# Tuning a nanobody against a Gordonia dehydratase

The target is a putative pterin-4-alpha-carbinolamine dehydratase from Gordonia: MTDYRPEPLTDSDADAQTSGAWTVDGGMLVATYKPGNMVRGLEMVTAVAAAAEEANHHPDVDLRYPTVTYRLMTHSEGQLTSYDVALAQRIDAIAAEMEIPAG

The starting nanobody, numbered sequentially along its chain, is: QVQLVESGGGSVQAGGSLRLSCAASGVTESMVFMGWFRQAPGKQREFVAAINVRDGSTYYADSVKGRFTITRDNAKNTMYLQMDSLKPEDTAVYYCNAFVFDENGHLYVYWGQGTQVTVSS

Backbone model:
């Protein structure tokens, strides 16, 4: 159990703090990436899962050939927080390292 | 929680074959893929092969296509990697993994402890 809470963010703040890959839709940060094939998709979600475990914050993940979609929200707070933006930025960095474009 | 145990690693001469096994326990309907990754010393862990446990579709890294075959024993929740025409470049620790979506839709990846494969020239 943690005693601290992440900084709440408005949709506008969250949008301003994330790359153009991310949009706010239905109170969630949403991004779709195009790995191009299932192997690259599995590689990407493996790296994202490791980042999520490190952050103790997990995205909803929809892996479909040829895309992967990530959705972020802080369910315990019922809203977007700094944890969502931080993980979105880490996913962007993973995608950049792997040369996987956003769609 | 899914737990994974690899076996079948060892040493073989180039051109030889090995068969790896990965036994899964704690498996639920939430497990979607099983797979193999490998890691050579000083390198990042790289994808080798995967199987969709629901429909049986298989996927391979280009470097192993045509030489490695992934299969699954439906009755025992055990995945196999048949490795033929082995090359020294295949030398690595091989890890099996499982891709699980929990009840909230979150993806988790579980790993075994790894099994060493050594291919001598």
């Amino acid at each position: 159990m943690t005693d601290y809470r992440p900084e709440p963010l408005t949709d506008s703040d969250a949008d301003a703090q994330t790359s153009g890959a991310w949009t706010v839709d239905g109170g969630m940060l949403v991004a779709t990436y195009k790995p191009g094939n299932m192997v690259r998709g599995l590689e990407m979600v493996t790296a994202v899962a490791a980042a999520a475990e490190e952050a103790n914050h997990h995205p909803d993940v929809d892996l479909r050939y040829p895309t992967v979609t990530y959705r972020l929200m802080t369910h315990s707070e019922g809203q977007l927080t700094s944890y969502d933006v931080a993980l979105a930025q880490r996913i962007d960095a993973i995608a950049a390292e792997m040369e996987i474009p956003a769609g | 929680q899914v737990q994974l145990v690899e076996s079948g690693g060892g040493s073989v001469q180039a051109g030889g074959s090995l068969r790896l096994s990965c036994a899964a326990s704690g498996v639920t309907e939430s497990m979607v893929f099983m797979g193999w990754f490998r890691q050579a010393p000083g390198k990042q862990r790289e994808f080798v092969a995967a199987i969709n446990v629901r429909d049986g579709s298989t996927y391979y890294a280009d470097s192993v296509k045509g030489r490695f075959t992934i299969t699954r024993d439906n009755a025992k929740n055990t995945m196999y990697l048949q490795m033929d025409s082995l090359k020294p470049e295949d030398t690595a620790v091989y890890y099996c993994n499982a891709f699980v979506f929990d009840e909230n839709g979150h993806l988790y990846v579980y790993w075994g402890q790894g099994t060493q494969v050594t291919v001598s020239s």

On the target, the site combines a helical face (Met38, Val39, Leu42, Glu43, Val45, Thr46, Ala49) with a loop and strand running from His58 to Val61. The binder covers the helix largely with aromatic side chains, while its CDR3 reaches the loop and strand. All structures and binding effects here are computed, not measured. Each candidate is built on the best design so far, called the template.

## 1. N104Q/H106V

In the binder's CDR3, Asn104 grazes target Asp60, while His106 lies against target His58, Pro59 and Asp60 and hydrogen-bonds to the aspartate. Here the changes raise predicted binding, and the candidate becomes the template.

Gln104 still only grazes Asp60, and Val106 keeps just the packing against that residue. The contacts do not explain the gain, but the histidine's hydrogen bond appears dispensable.

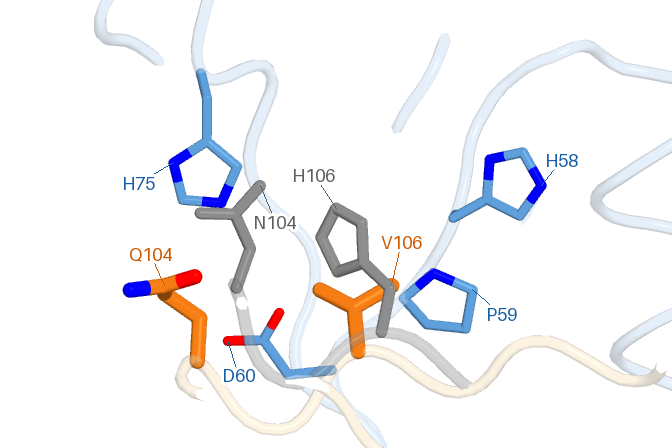
H106V and N104Q near target His58, Pro59, Asp60 and His75, with old side chains gray, new ones orange and target residues blue. The close-ups each come from a single predicted structure, whose polar contacts are dashed; a bond that most other predictions lack is treated as absent in the text.

## 2. F101Q/V106L

Binder Phe101 rests on target Val61, and Val106 on target Asp60. Were the binder to take on both changes, the predicted result would be better binding, so they are carried forward.

Gln101 hydrogen-bonds to the Val61 backbone, and the longer Leu106 spans target His58, Pro59, Asp60 and His75. Binder Gln104 now meets His75 too, and binder Leu107 forms a backbone hydrogen bond with Pro59. CDR3 seems better seated, though either change could be responsible.

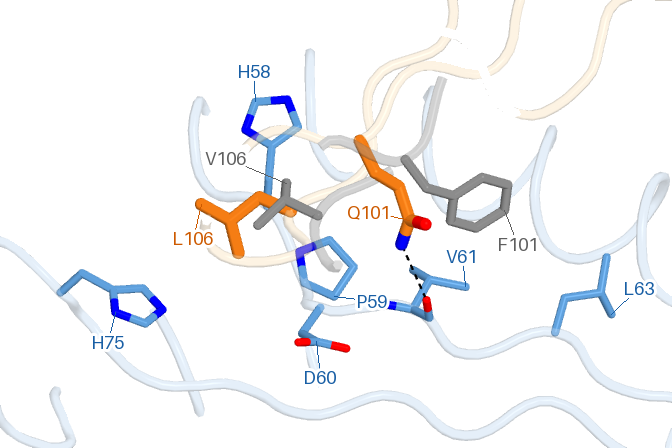
V106L and F101Q with target His58, Pro59, Asp60, Val61, Leu63 and His75.

## 3. L106F/V109E

Binder Leu106 covers the target's loop and His75, while Val109 touches target Ala49. Introducing these changes is expected to lower binding sharply, and the template stays.

The candidate has no reliable docked position. Glutamate may be costly against a small nonpolar residue like Ala49, and phenylalanine may fit the loop poorly.

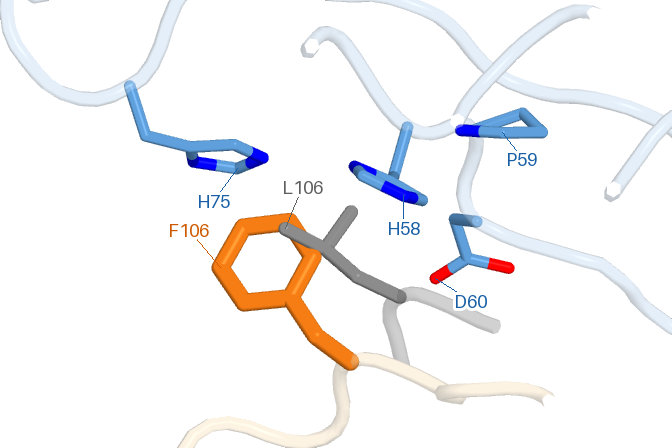
L106F, overlaid on the template's pose, with target His58, Pro59, Asp60 and His75.

## 4. Y59W/Y108H

Tyr59, in the binder's CDR2, sits on target Met38, and Tyr108, in CDR3, on target His58. With the template as the baseline, this pair greatly lowers predicted affinity and is dropped.

Trp59 adds target Val39 to Met38, and His108 keeps His58. However, binder Gln104 leaves His75 and the backbone bond to target Pro59 disappears, suggesting that CDR3 is unsettled.

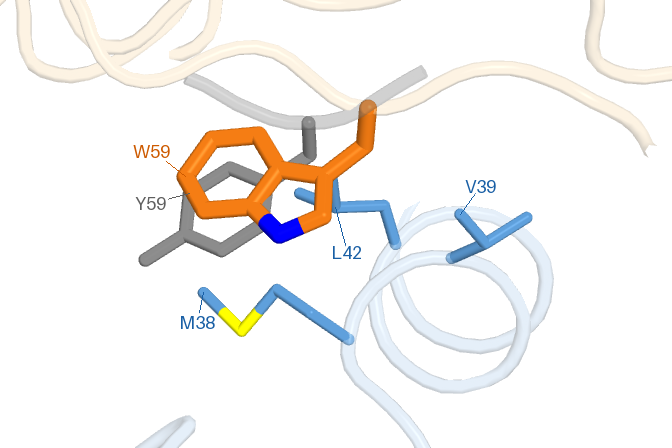
Y59W beside target Met38, Val39 and Leu42.

## 5. F99V/G105L

Binder Phe99 leans on target Leu42 and Val45, and Gly105 makes a backbone hydrogen bond with target Val61. Predicted affinity after these changes stands far below the template's, so neither is kept.

Val99 makes no consistent target contact. Leu105 preserves the backbone bond, but binder Leu106 comes off target His58 and Pro59, and Gln104 off His75. A side chain in place of glycine may distort this stretch of CDR3.

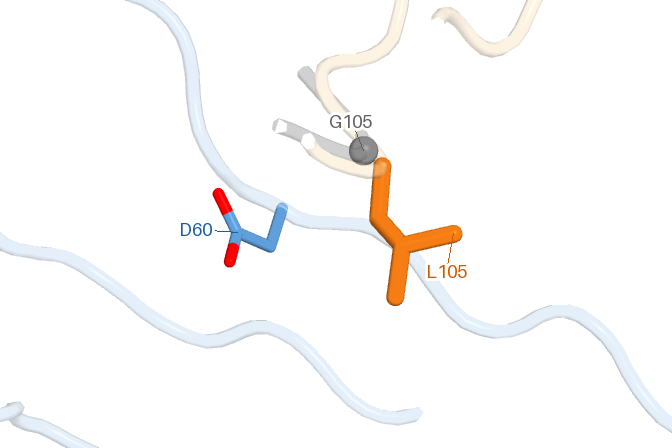
G105L beside target Asp60.

## 6. F99H/L107W

Binder Phe99 again starts on target Leu42 and Val45. Leu107 contacts target Val45 and Val61, with its backbone bonded to Pro59. The model suggests that these changes leave the binder holding the target far more tightly, and this is the new template.

Trp107 keeps the leucine's partners, His99 only brushes target Leu42, Val45 and Thr46, and Leu106 releases Asp60. Plausibly the broad indole fills the space between the two valines better while histidine makes room, but the effects cannot be separated.

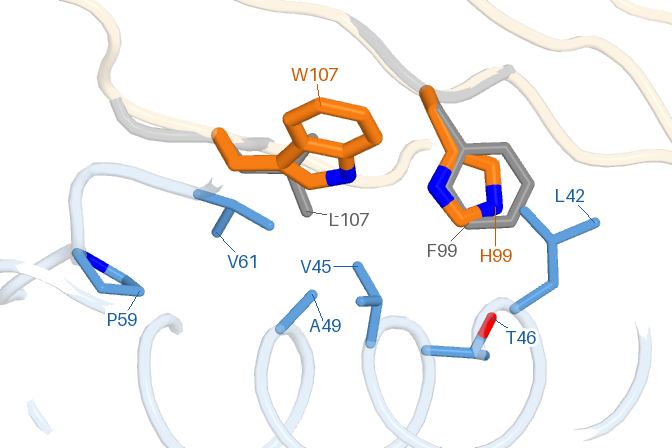
L107W and F99H with target Leu42, Val45, Thr46, Ala49, Pro59 and Val61.

## 7. Y59R/G105F

Binder Tyr59 covers target Met38, and Gly105 now lightly touches target Pro59, Asp60 and Val61. Here predicted binding falls steeply, and the template is retained.

No convincing complex emerges. Arginine brings charge to a nonpolar contact and phenylalanine adds bulk where there was none; either could be disruptive.

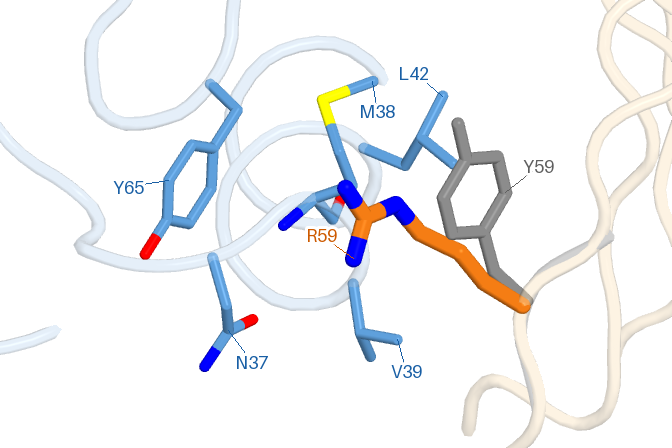
Y59R, overlaid on the template's pose, with target Asn37, Met38, Val39, Leu42 and Tyr65.

## 8. Q104I/Y108L

Binder Gln104 and Tyr108 lie against target His75 and His58, respectively. Making both aliphatic would bring a predicted loss of binding, so the changes are set aside.

Ile104 and Leu108 keep the same partners, leaving no obvious cause. The histidines may prefer polar or aromatic neighbours.

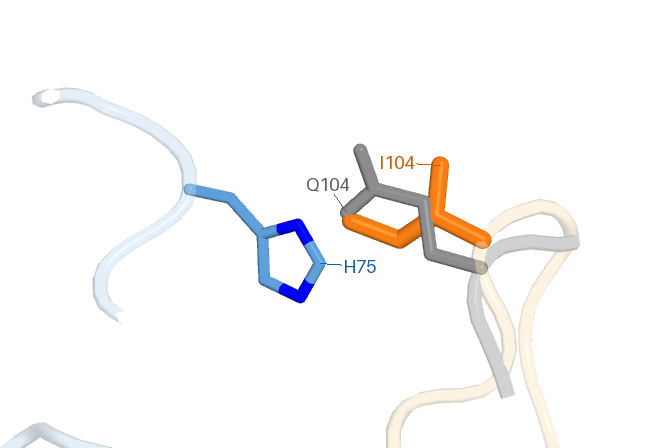
Q104I beside target His75.

## 9. Q104R/W107L

Binder Gln104 meets target His75, and Trp107 sits between target Val45 and Val61. Introducing this pair is predicted to weaken binding greatly, and the template stands.

Both new residues keep the old contacts. Binder His99 even gains packing on target Val45 and a hydrogen bond to Thr46, and Leu106 regains Asp60. The loss despite these additions fits a need for tryptophan's bulk, although Arg104 may share the blame.

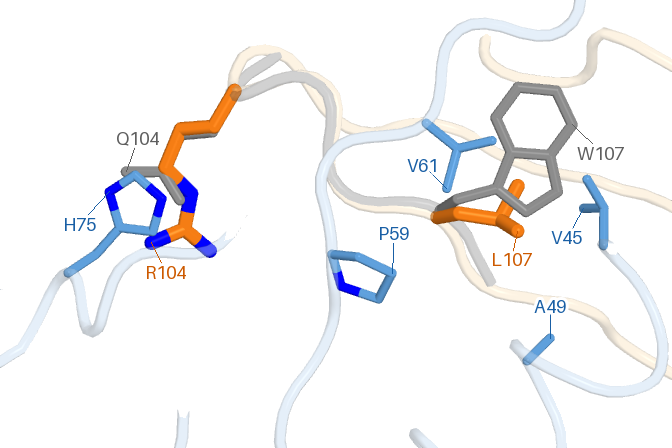
W107L and Q104R with target Val45, Ala49, Pro59, Val61 and His75.

## 10. G105D/L106F

Binder Gly105 skims target Pro59 through Val61, and Leu106 contacts target His58, Pro59 and His75. Relative to the template, these changes lower computed affinity and are not kept.

Asp105 presses against target Asp60, where like charges probably repel. Phe106 holds both histidines but loses Pro59.

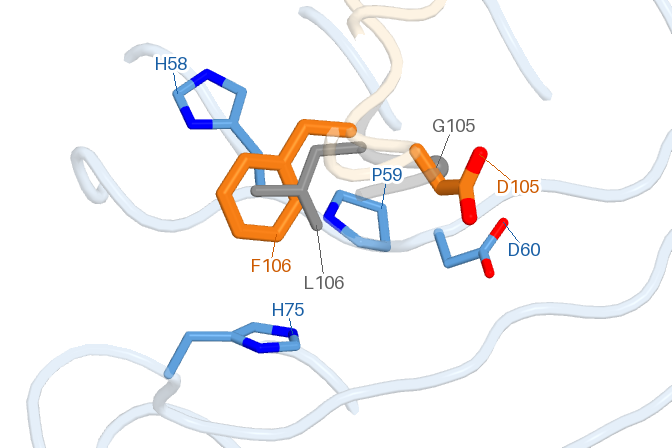
L106F and G105D with target His58, Pro59, Asp60 and His75.

## 11. G105A/Y108K

Binder Gly105 lies lightly along the target's loop and strand, and Tyr108 rests on target His58. Predicted affinity after the changes stands below that of the template, which remains.

Ala105 contacts target Asp60, binder Gln101 gains a hydrogen bond to it, and Lys108 stays on His58. These contacts do not account for the decline; losing glycine's flexibility or tyrosine's ring might.

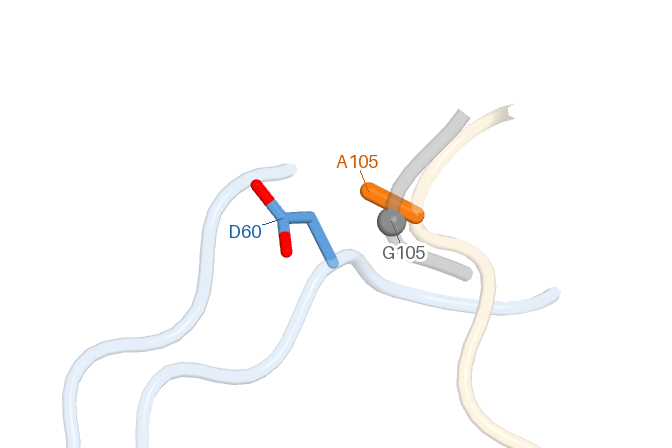
G105A beside target Asp60.

## 12. F33G/L106M

Phe33, in the binder's CDR1, covers target Met38, Leu42 and Leu63, while Leu106 contacts target His58, Pro59 and His75. This candidate probably binds much less tightly, by prediction, and is discarded.

It finds no dependable placement. Stripping the ring from a hydrophobic patch seems a likelier cause than the conservative swap to methionine.

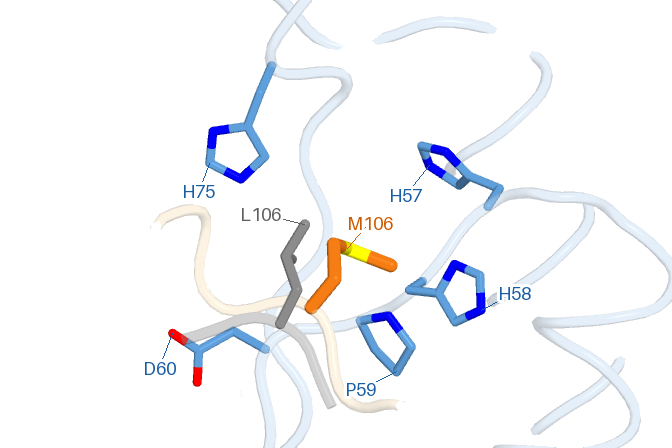
L106M, overlaid on the template's pose, with target His57, His58, Pro59, Asp60 and His75.

## 13. H99I/G105R

Binder His99 brushes target Leu42, Val45 and Thr46, and Gly105 skims target Pro59 through Val61. Here predicted binding drops markedly, leaving the template in place.

Ile99 just reaches Leu42 and Val45, and Arg105 forms a salt bridge with Asp60. Binder Trp107 gains target Leu63 and a hydrogen bond to the Val61 backbone, while Gln101 loses its own. CDR3 appears to rearrange, at a cost the salt bridge does not repay.

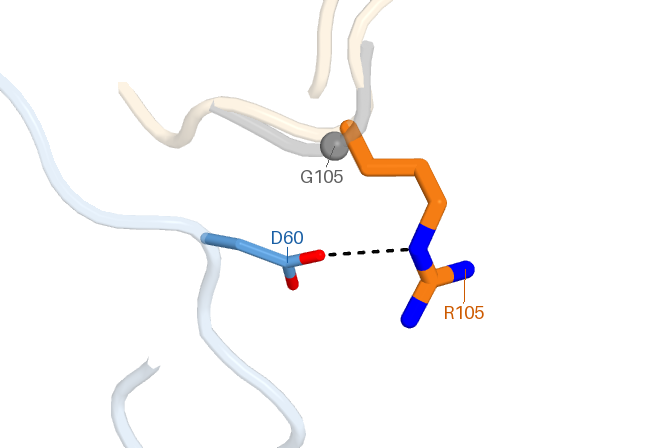
G105R beside target Asp60.

## 14. Y59K/N97D

Binder Tyr59 rests on target Met38, and Asn97, at the base of CDR3, grazes target Thr46. Were the binder to adopt both changes, the expected result would be a large loss of binding, so the template stays.

The model cannot place this candidate with confidence. Both changes put charge beside uncharged target residues, where shedding water may be expensive.

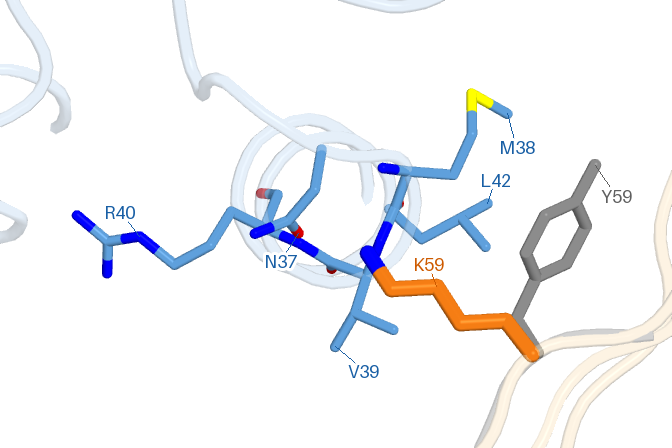
Y59K, overlaid on the template's pose, with target Asn37, Met38, Val39, Arg40 and Leu42.

## 15. Y59F/Y108L

The binder's two tyrosines contact target Met38 and His58, respectively. Replacing them is predicted to lower binding substantially, and the candidate is dropped.

Phe59 and Leu108 keep those partners, so the contacts offer no explanation. Y108L costs less alongside Q104I in candidate 8, hinting that Tyr59's hydroxyl matters, though the comparison is indirect.

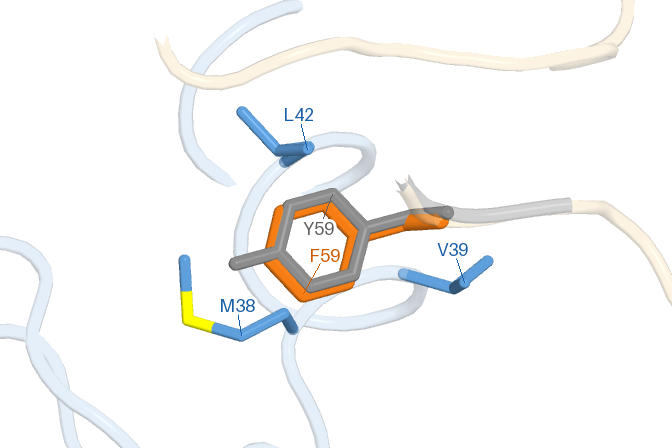
Y59F beside target Met38, Val39 and Leu42.

## 16. F33M/W107V

Binder Phe33 covers target Met38, Leu42 and Leu63; Trp107 bridges target Val45 and Val61. Against the template, these changes greatly reduce predicted affinity, and neither is adopted.

No trustworthy arrangement results. Both replacements are hydrophobic, which suggests that ring size and shape matter at one or both positions.

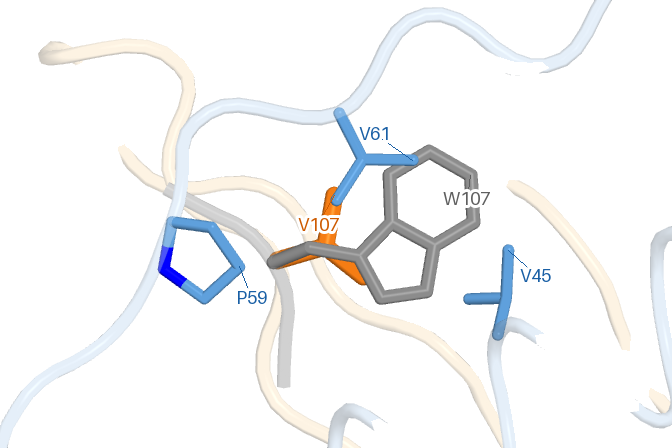
W107V, overlaid on the template's pose, with target Val45, Pro59 and Val61.

## 17. F33P/G105L

Binder Phe33 sits on the target's Met38, Leu42 and Leu63 patch, and Gly105 beside target Asp60. Computed affinity after these changes stands far below the template's, and they are discarded.

The binding position is again uncertain. Proline removes the aromatic contact and constrains CDR1, while leucine may strain CDR3.

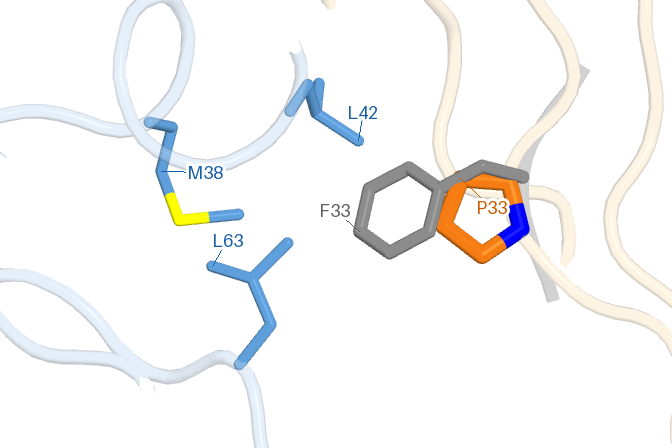
F33P, overlaid on the template's pose, with target Met38, Leu42 and Leu63.

## The best design and what the target wants

Candidate 6 is best overall, with a confidently modelled interface and predicted binding far above the start. It carries F99H/F101Q/N104Q/H106L/L107W: QVQLVESGGGSVQAGGSLRLSCAASGVTESMVFMGWFRQAPGKQREFVAAINVRDGSTYYADSVKGRFTITRDNAKNTMYLQMDSLKPEDTAVYYCNAHVQDEQGLWYVYWGQGTQVTVSS

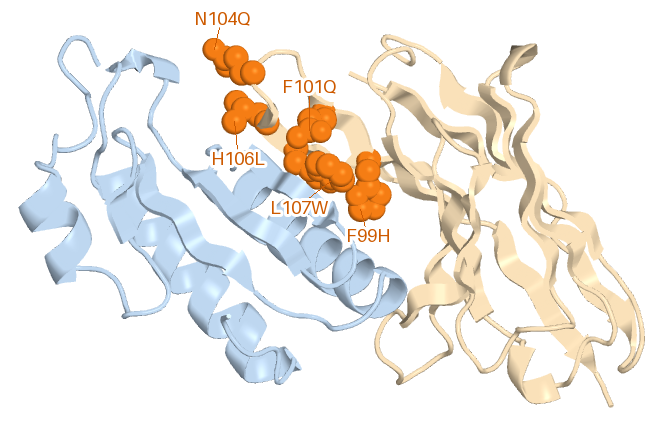
The final complex, with the target pale blue, the binder pale orange and side chains that differ from the start as orange spheres.

On the target's helical face, the predictions favor aromatic cover: binder Phe33 on Met38, Leu42 and Leu63, and binder Tyr59 on Met38. Framework Phe47 meets target Val39, Leu42 and Glu43, and framework Phe37 and Trp111 meet Thr46, though these three are never varied.

In CDR3, they favor a large tryptophan at 107 between target Val45 and Val61, accompanied by a lightly touching histidine at 99. Leucine at 106 fits target His58, Pro59 and His75. Glutamine at 101 bonds to the target's Val61 backbone, and glutamine at 104 meets its His75. Tyrosine at 108 and valine at 109 cover target His58 and Ala49.

The predictions argue against shrinking binder residues 33 or 107, replacing Tyr59 or Tyr108, adding charge against nonpolar surface, or giving position 105 any side chain, even one that pairs with target Asp60. Because every change comes with a partner, these preferences remain inferences.